# Fitting a minibinder to a bacterial pyridoxamine 5'-phosphate oxidase domain protein

The surface this binder covers is a largely hydrophobic patch with acidic residues at its edges, formed by a helix, nearby loops and a little beta strand. It belongs to a bacterial pyridoxamine 5'-phosphate oxidase N-terminal domain-containing protein.

Target sequence: MNQSAVSLTKTKTEYLNFLKKFRSLQLSTIGKNGRPESSYAPFVVDQNNQFYIYISALARHTKNLLNDSRAGIMFIEPEEQAENIFARKRLTFDCDAEIVVRESQDWMRIMSLFDDFAGELMQTLRMLADFQLIRLKPNSGLFVKGFGKAYEISGEKMDQLSHVNPRK

Starting minibinder, 67 residues: SERERLRKIYIRLADVLIRQNAEYIARFPGEGANSREAVADLSSIKALLEKGDPEGFKLIRQVIADI

Predicted starting complex, target first:
Amino acid sequence: MNQSAVSLTKTKTEYLNFLKKFRSLQLSTIGKNGRPESSYAPFVVDQNNQFYIYISALARHTKNLLNDSRAGIMFIEPEEQAENIFARKRLTFDCDAEIVVRESQDWMRIMSLFDDFAGELMQTLRMLADFQLIRLKPNSGLFVKGFGKAYEISGEKMDQLSHVNPRK
Amino acid sequence: SERERLRKIYIRLADVLIRQNAEYIARFPGEGANSREAVADLSSIKALLEKGDPEGFKLIRQVIADI
Repeated sequence: MNQSAVSLTKTKTEYLNFLKKFRSLQLSTIGKNGRPESSYAPFVVDQNNQFYIYISALARHTKNLLNDSRAGIMFIEPEEQAENIFARKRLTFDCDAEIVVRESQDWMRIMSLFDDFAGELMQTLRMLADFQLIRLKPNSGLFVKGFGKAYEISGEKMDQLSHVNPRK
Repeated sequence: SERERLRKIYIRLADVLIRQNAEYIARFPGEGANSREAVADLSSIKALLEKGDPEGFKLIRQVIADI
């Protein structure tokens, strides 16, 4: 195994471990007249690195995603942990949103993951019919761990990494 | 009725959120100013819901929109 292949394998492990540090994601959605809007939501991820949020129809980001399915998500290290504010470790994905049908097999499976993480609250929220389970399906991602250390993420399981040239 | 069913669910939600914030306060007694304010606010909303006051419904729905 050459040095580049070893480095990509280690970086893939780093990306997945970085993702595990988060219980919420930063979310961008498309609002009225195409205006970008920022928000956040607690999330779970499945074994295929698909992202899921359970959000109220009363919230603006839910209305936005139902009107325009395009979304961006970001995970970023806290500022106080950053060695350099210009190169904070971060992970972003371009996603398309879709509703997971309430009480479907997928809905049941993913809601059990939310139960593990937020238990009693999730049991109460699932009693409210105006909450929607949204699958954020990533098309591509970017993991940055430092200057010149940017990696594109691709594939159906977001598990294929390629280094972006550090001199660009 | 559906309104009475929702009122009971909303009271349960307020209780869960109160309990979660109280747990944070207990674990970090020198911190948690935001959690203490949340307990106070949620307790007021719960009292309104218990009375059947329409303001309780409005306020808990604002909480829901932020979840």

On the target, the helix presents Glu120, Leu121, Thr124, Leu125 and Met127. Leu128 and Asp130 follow in a loop, Phe131 sits in a strand, and a separate loop supplies Leu58 and Ala59. The binder lays its first helix along the target helix, while its third helix meets the target's Leu58 and Phe131.

Every structure and outcome here comes from computer prediction, with no assay behind it. Each variant is built on the best design so far, called the parent, and compared with it. Mutations always refer to the binder.

## The third helix and the Leu128 loop

What does I60Q do in the third helix? It is about even with the parent in silico. Neither isoleucine nor glutamine holds a steady contact with the target here, which probably explains why a polar side chain is tolerated. The binder's Leu13 loses touch with the target's Leu125, at no evident cost. The starting design remains the parent.

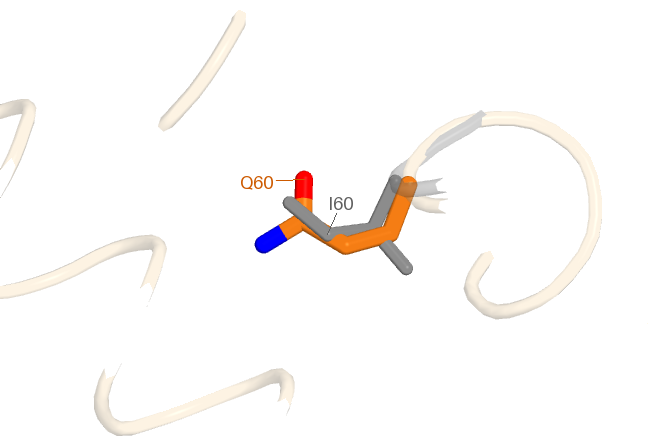
I60Q, with no target residue near enough to draw; in the close-ups, old side chains are gray, new ones orange and target residues blue. In every panel, a dashed line is a polar contact in that particular model; the discussion ignores those that don't recur across predictions.

How does Y10R fare in the first helix? It is a predicted loss. The binder's Tyr10 rests against the target's Leu128, whereas arginine only brushes Asp130. The hydrogen bond from the binder's Arg5 to the backbone of the target's Met127 also disappears. A nearby opposite charge seems a poor trade for an aromatic ring lying on a leucine.

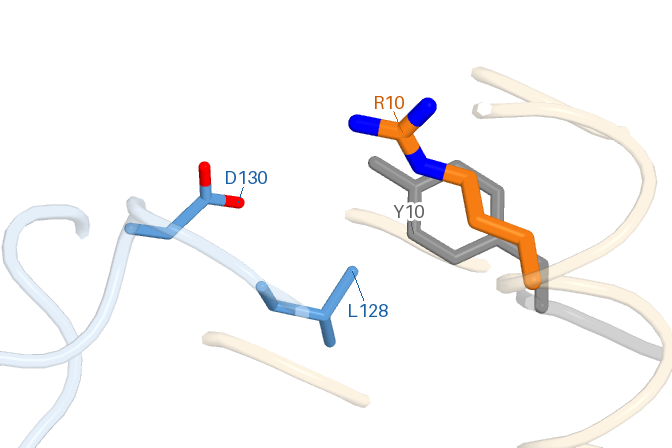
Y10R beside the target's Leu128 and Asp130.

## Both contact helices

What happens when R12T, R19M, R61N and A65G come together? The variant underperforms badly in silico, and the binder can no longer be placed with confidence. In the parent, Arg12 lies across the target's Thr124 and Met127, Arg19 forms a salt bridge with Glu120, and Arg61 and Ala65 touch the target's Leu58. Removing three long, charged side chains and adding a helix-weakening glycine could each contribute.

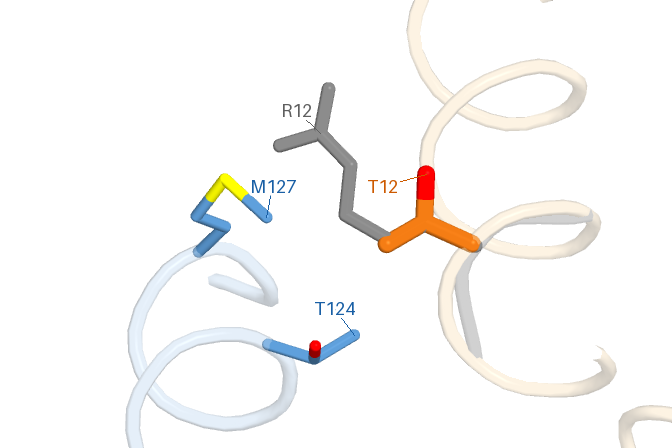
R12T with the target's Thr124 and Met127.

Where do Y10V, R12S, R61V and I64Q leave the design? They leave it inferior by the score. The shorter Val10 and Ser12 merely graze the target's Leu128 and Thr124. Val61 keeps the contact with the target's Leu58, while Gln64 gives up Phe131, touches Leu58 and Leu128, and hydrogen bonds to Asp130. The Arg5 hydrogen bond and Leu13's contact with Leu125 are lost too. One new polar bond apparently cannot offset so much thinner packing.

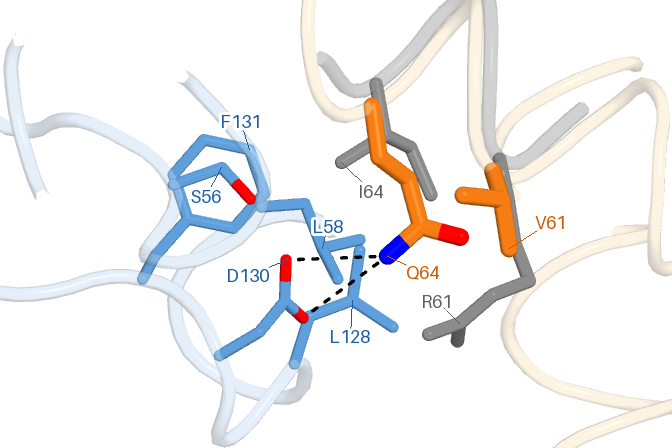
I64Q and R61V among the target's Leu58, Leu128, Asp130 and Phe131.

What is the effect of L13W, R19Y, I64K and A65E? They are predicted to impair binding severely, and no reliable bound arrangement emerges. The parent's Leu13 sits on the target's Thr124 and Leu125, where tryptophan may be too bulky. Tyrosine cannot replace Arg19's salt bridge, and positions 64 and 65 bring charges to what was a nonpolar contact around the target's Leu58. Any of these could be responsible.

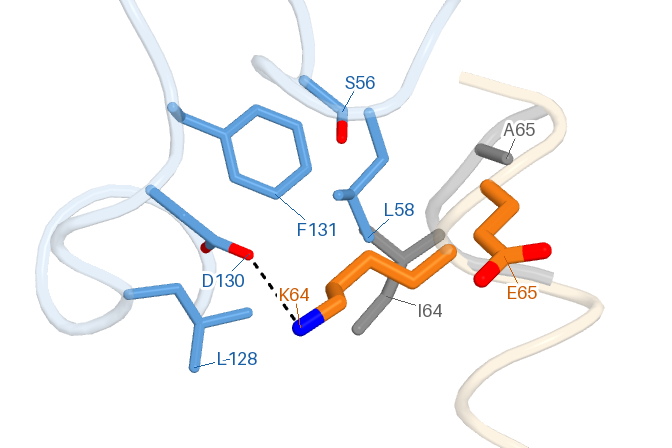
I64K and A65E near the target's Leu58, Asp130 and Phe131.

## The target helix and the binder's tail

How much does L13I, a change of shape alone, matter? It is expected to hurt. Isoleucine keeps the target's Thr124 and Leu125 and adds Leu128, but across the interface the binder's Ile64 comes away from the target's Leu58. The local contacts do not explain the result, though a small shift in how the binder sits might.

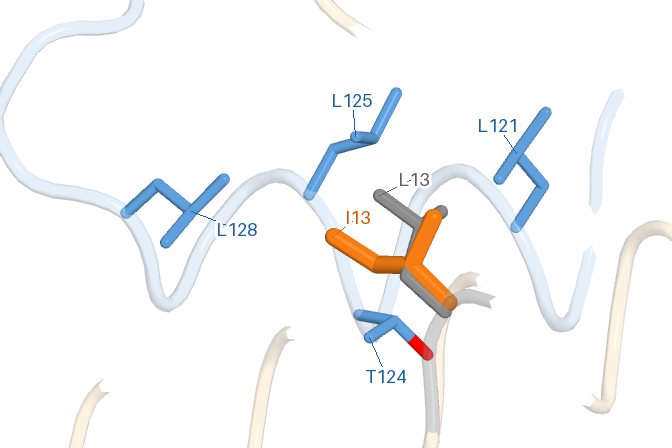
L13I with the target's Leu121, Thr124, Leu125 and Leu128.

What about I67M, at the binder's C-terminus? This variant outperforms the parent in silico. Isoleucine touches only the target's Leu125, while methionine reaches both Leu121 and Leu125. A longer, flexible, nonpolar side chain plausibly covers this pair of leucines better. I67M is carried forward into the new parent.

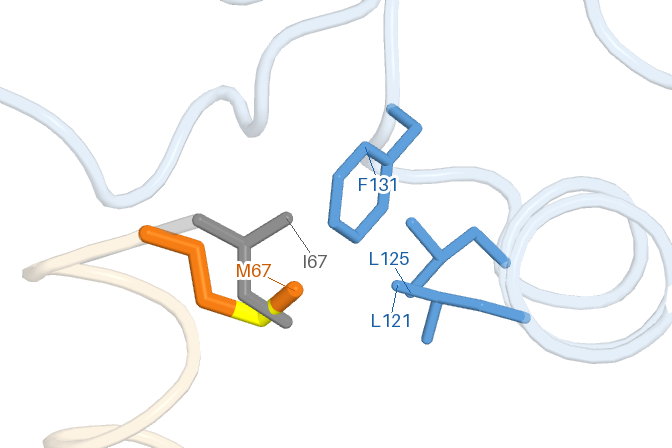
I67M beside the target's Leu121, Leu125 and Phe131.

How do I9W, Y10M, Q20V and R61M work together? The result is a large predicted loss, with no dependable placement of the binder. In the parent, Ile9 and Tyr10 share the target's Leu128, with Ile9 also on Met127; Gln20 skims Leu121, and Arg61 leans on the target's Leu58. All the replacements are hydrophobic, so greasiness alone seems insufficient, though the culprit cannot be singled out.

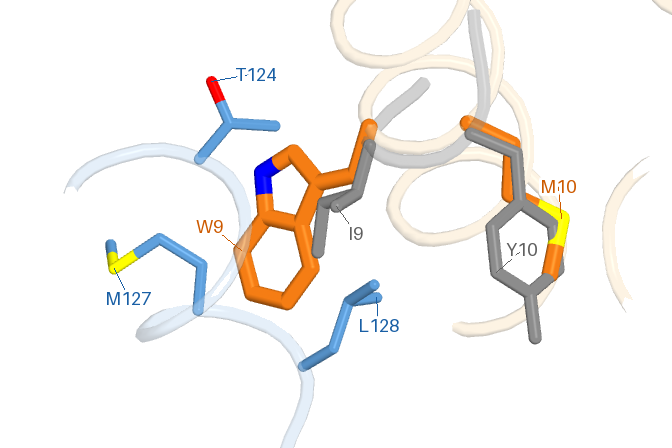
I9W and Y10M against the target's Thr124, Met127 and Leu128.

What comes of R12L, R19E, Q20M and M67F? The combination underperforms in silico. Leu12 touches the target's Thr124 and Met127 but cannot make the hydrogen bond to Thr124 that Arg12 has in this parent. Met20 settles onto Leu121. Phe67 exchanges Leu121 for Phe131, keeps Leu125, and its backbone hydrogen bonds to the target's Ser56 and His61.

Against these additions, Glu19 puts a negative charge next to the target's Glu120, and the Arg5 hydrogen bond goes. Turning a salt bridge into repulsion is a likely cost, although it is not tested alone.

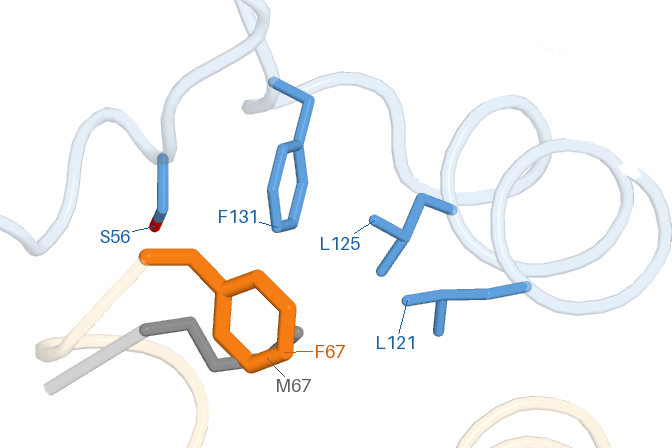
M67F with the target's Ser56, Leu121, Leu125 and Phe131.

How does the design respond to R5Q, R12I, L13Y and R61A? It is far inferior by the score, and its position on the target becomes uncertain. The mutations replace both arginines that hydrogen bond to the target helix, Arg5 and Arg12, and trim Arg61 where it meets the target's Leu58. Tyrosine may also crowd Thr124 and Leu125, as suspected for tryptophan at position 13.

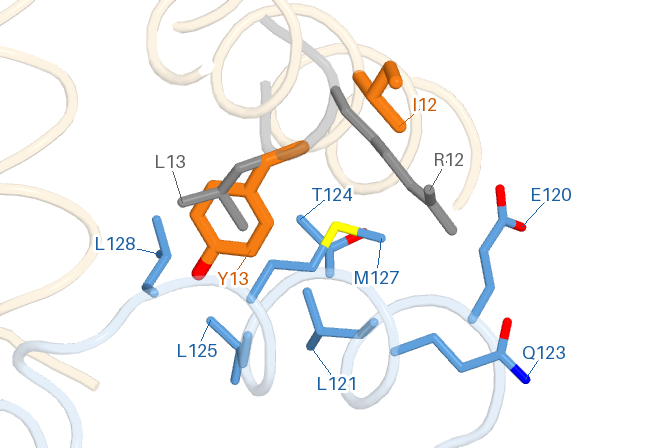
L13Y and R12I along the target helix, including Thr124, Leu125 and Met127.

What do L6G, Y10H, R19K and M67Q change? Together they are expected to hurt a great deal. Gly6 loses leucine's light touch on the target's Leu128, and His10 scarcely reaches that residue. Gln67 leaves Leu121 and Leu125 for a faint contact with the target's Tyr40, and the Arg5 hydrogen bond breaks. Lys19 preserves the salt bridge to Glu120 and the binder's Arg61 gains one with Asp130, which suggests that charge pairs cannot make up for uncovered leucines.

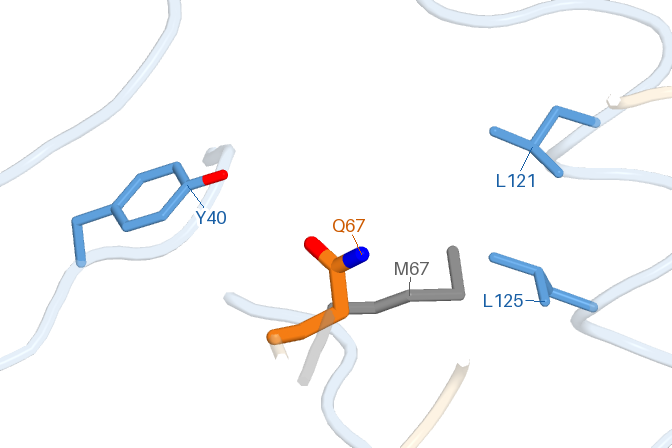
M67Q with the target's Tyr40, Leu121 and Leu125.

## Around Leu128 and Phe131

What does I64F do on its own? It is predicted to impair binding. Isoleucine spans the target's Leu58 and Phe131, while phenylalanine lies on Leu125, Leu128 and Phe131. The binder's Met67 moves from Leu121 and Leu125 to Phe131, forming a backbone hydrogen bond with the target's Ser56, and Arg5 lets go of Met127. The ring suits this nonpolar patch chemically, but in this parent it appears to disturb other contacts.

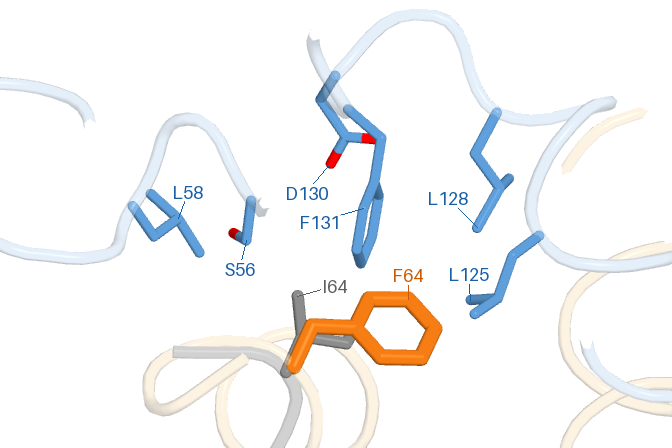
I64F among the target's Leu58, Leu125, Leu128 and Phe131.

How does Y10R behave now that the parent carries Met67? Here it is a large predicted loss. Tyrosine's packing on the target's Leu128 vanishes, and arginine finds no lasting partner. The binder's Gln20 gains contact with Leu121, but Arg5 loses its hydrogen bond and Ile64 leaves the target's Leu58. Results in two parents now suggest that Tyr10 helps seat the binder.

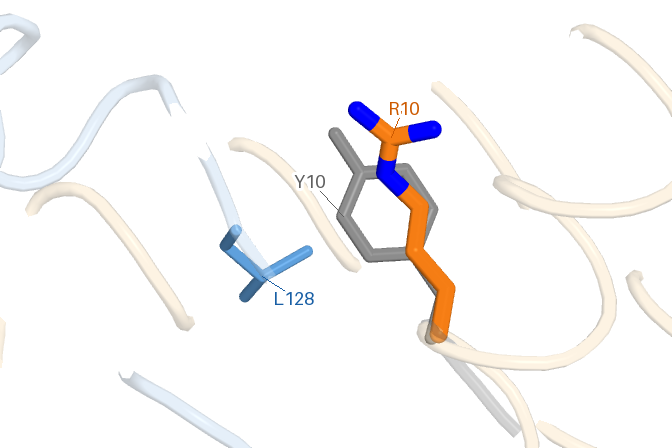
Y10R next to the target's Leu128.

## From Glu120 to Asp130

What follows from V16H, R19N, R61L and A65M? The variant falls far below the parent by the score. His16 keeps valine's contacts with the target's Glu120 and Leu121 and adds packing and a hydrogen bond at Thr124. Leu61 and Met65 stay on the target's Leu58. However, Asn19 loses the salt bridge, Arg12 and Leu13 stop packing against Thr124, and the Arg5 hydrogen bond is gone. Histidine may take Thr124 at its neighbours' expense.

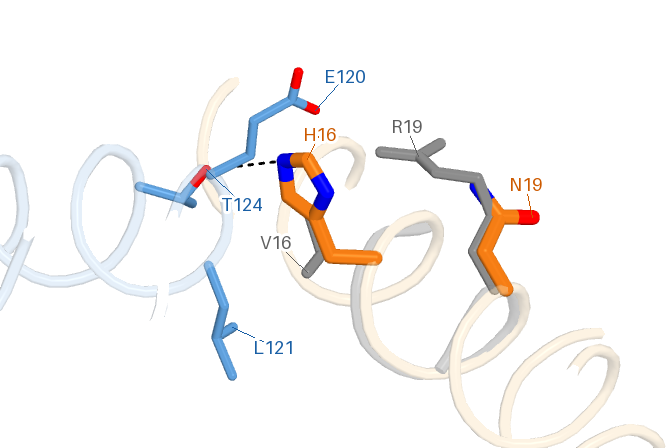
V16H and R19N facing the target's Glu120, Leu121 and Thr124.

How does the set L13V, V16I, E37A and I64F compare? It is a predicted gain. The smaller Val13 retains the target's Thr124 and Leu125, and the larger Ile16 adds Thr124 to its contacts with Glu120 and Leu121. Position 37, in the second helix, has no steady contact before or after. Phe64 trades the target's Leu58 for Leu128 and Asp130 while keeping Phe131. The binder's Tyr10 now packs against and hydrogen bonds to Asp130, and its Arg61 forms a salt bridge there.

Met67 again leaves Leu121 and Leu125, but this time the Arg5 hydrogen bond survives. Since I64F alone is a predicted loss, context evidently matters; perhaps the reshaped first helix lets the ring settle differently. No single mutation can take the credit, and all four pass into the new parent.

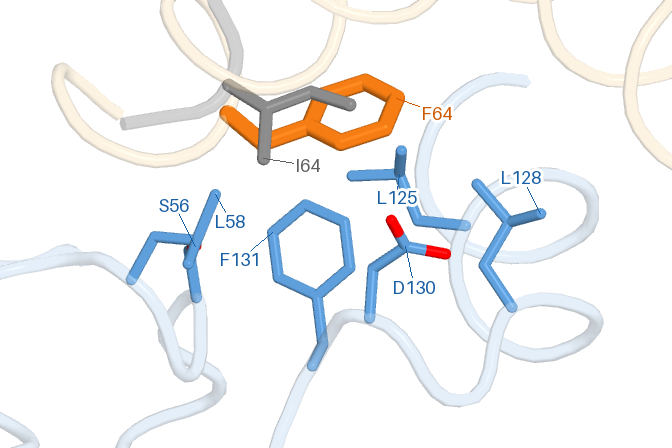
I64F with the target's Leu58, Leu128, Asp130 and Phe131.

What happens with R12A, I16A, L17M and F64W? They are predicted to weaken binding sharply. Ala12 hardly touches the target's Thr124 and Ala16 loses it, while Met17 keeps leucine's contact with Leu121. Trp64 holds Leu128 and Phe131, but neither it nor Tyr10 packs on Asp130. The backbone at binder positions 64, 65 and 67 gains hydrogen bonds to the target's Ser56, Ala59 and His61, though Ala65 stops packing on Ala59. These bonds seem not to repay the lost side-chain coverage, and the parent stands.

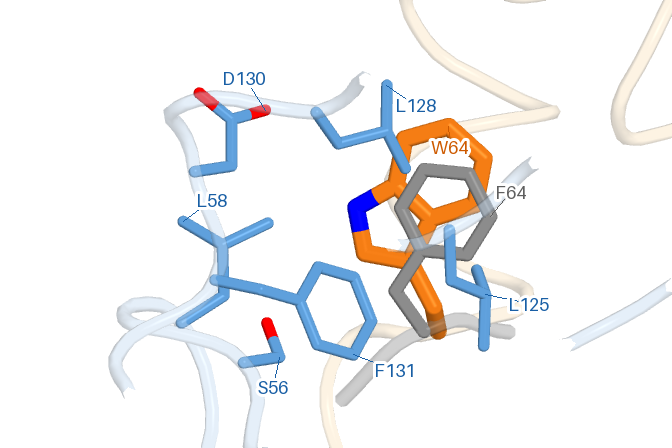
F64W near the target's Ser56, Leu128, Asp130 and Phe131.

## What this target wants from a binder

The best design overall carries L13V, V16I, E37A, I64F and I67M. It far outperforms the starting design in silico, and its interface is predicted with confidence.

Final sequence: SERERLRKIYIRVADILIRQNAEYIARFPGEGANSRAAVADLSSIKALLEKGDPEGFKLIRQVFADM

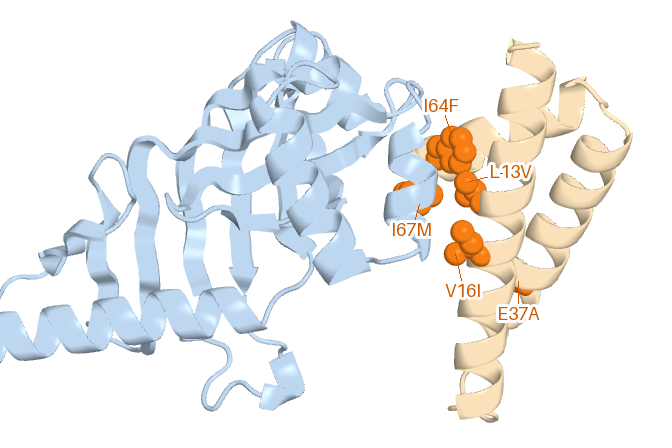
The final complex, with the target in pale blue, the binder in pale orange and side chains that differ from the start as orange spheres.

The predictions favor aliphatic side chains along the binder's first helix: Ile9 on the target's Met127 and Leu128, Val13 on Thr124 and Leu125, and Ile16 and Leu17 on Leu121. Tyrosine suits position 10, where its ring covers Leu128 and its hydroxyl can bond to Asp130. Phe64 is favored over Leu128 and Phe131 in the company of the mutations it arrived with, and the small Ala65 rests on the target's Leu58 and Ala59. Methionine helps at position 67 in the starting background, although its leucine contacts are absent from the final model.

Around this core, the favored design uses arginines. Arg19 pairs with the target's Glu120, Arg61 with Asp130, and Arg12 lies on Thr124. Arg5 bonds to the Met127 backbone, and every variant seen to lose that bond underperforms.

The clearest things to avoid are arginine at position 10 and, in the starting background, isoleucine at 13. Combined mutations also argue, less directly, against aromatics at 13, short side chains at 12, a negative charge at 19 and polar residues at 64 or 67. Extra hydrogen bonds and salt bridges repeatedly fail to rescue variants that give up packing, so the predictions favor keeping the hydrophobic patch covered and adding polar contacts around it.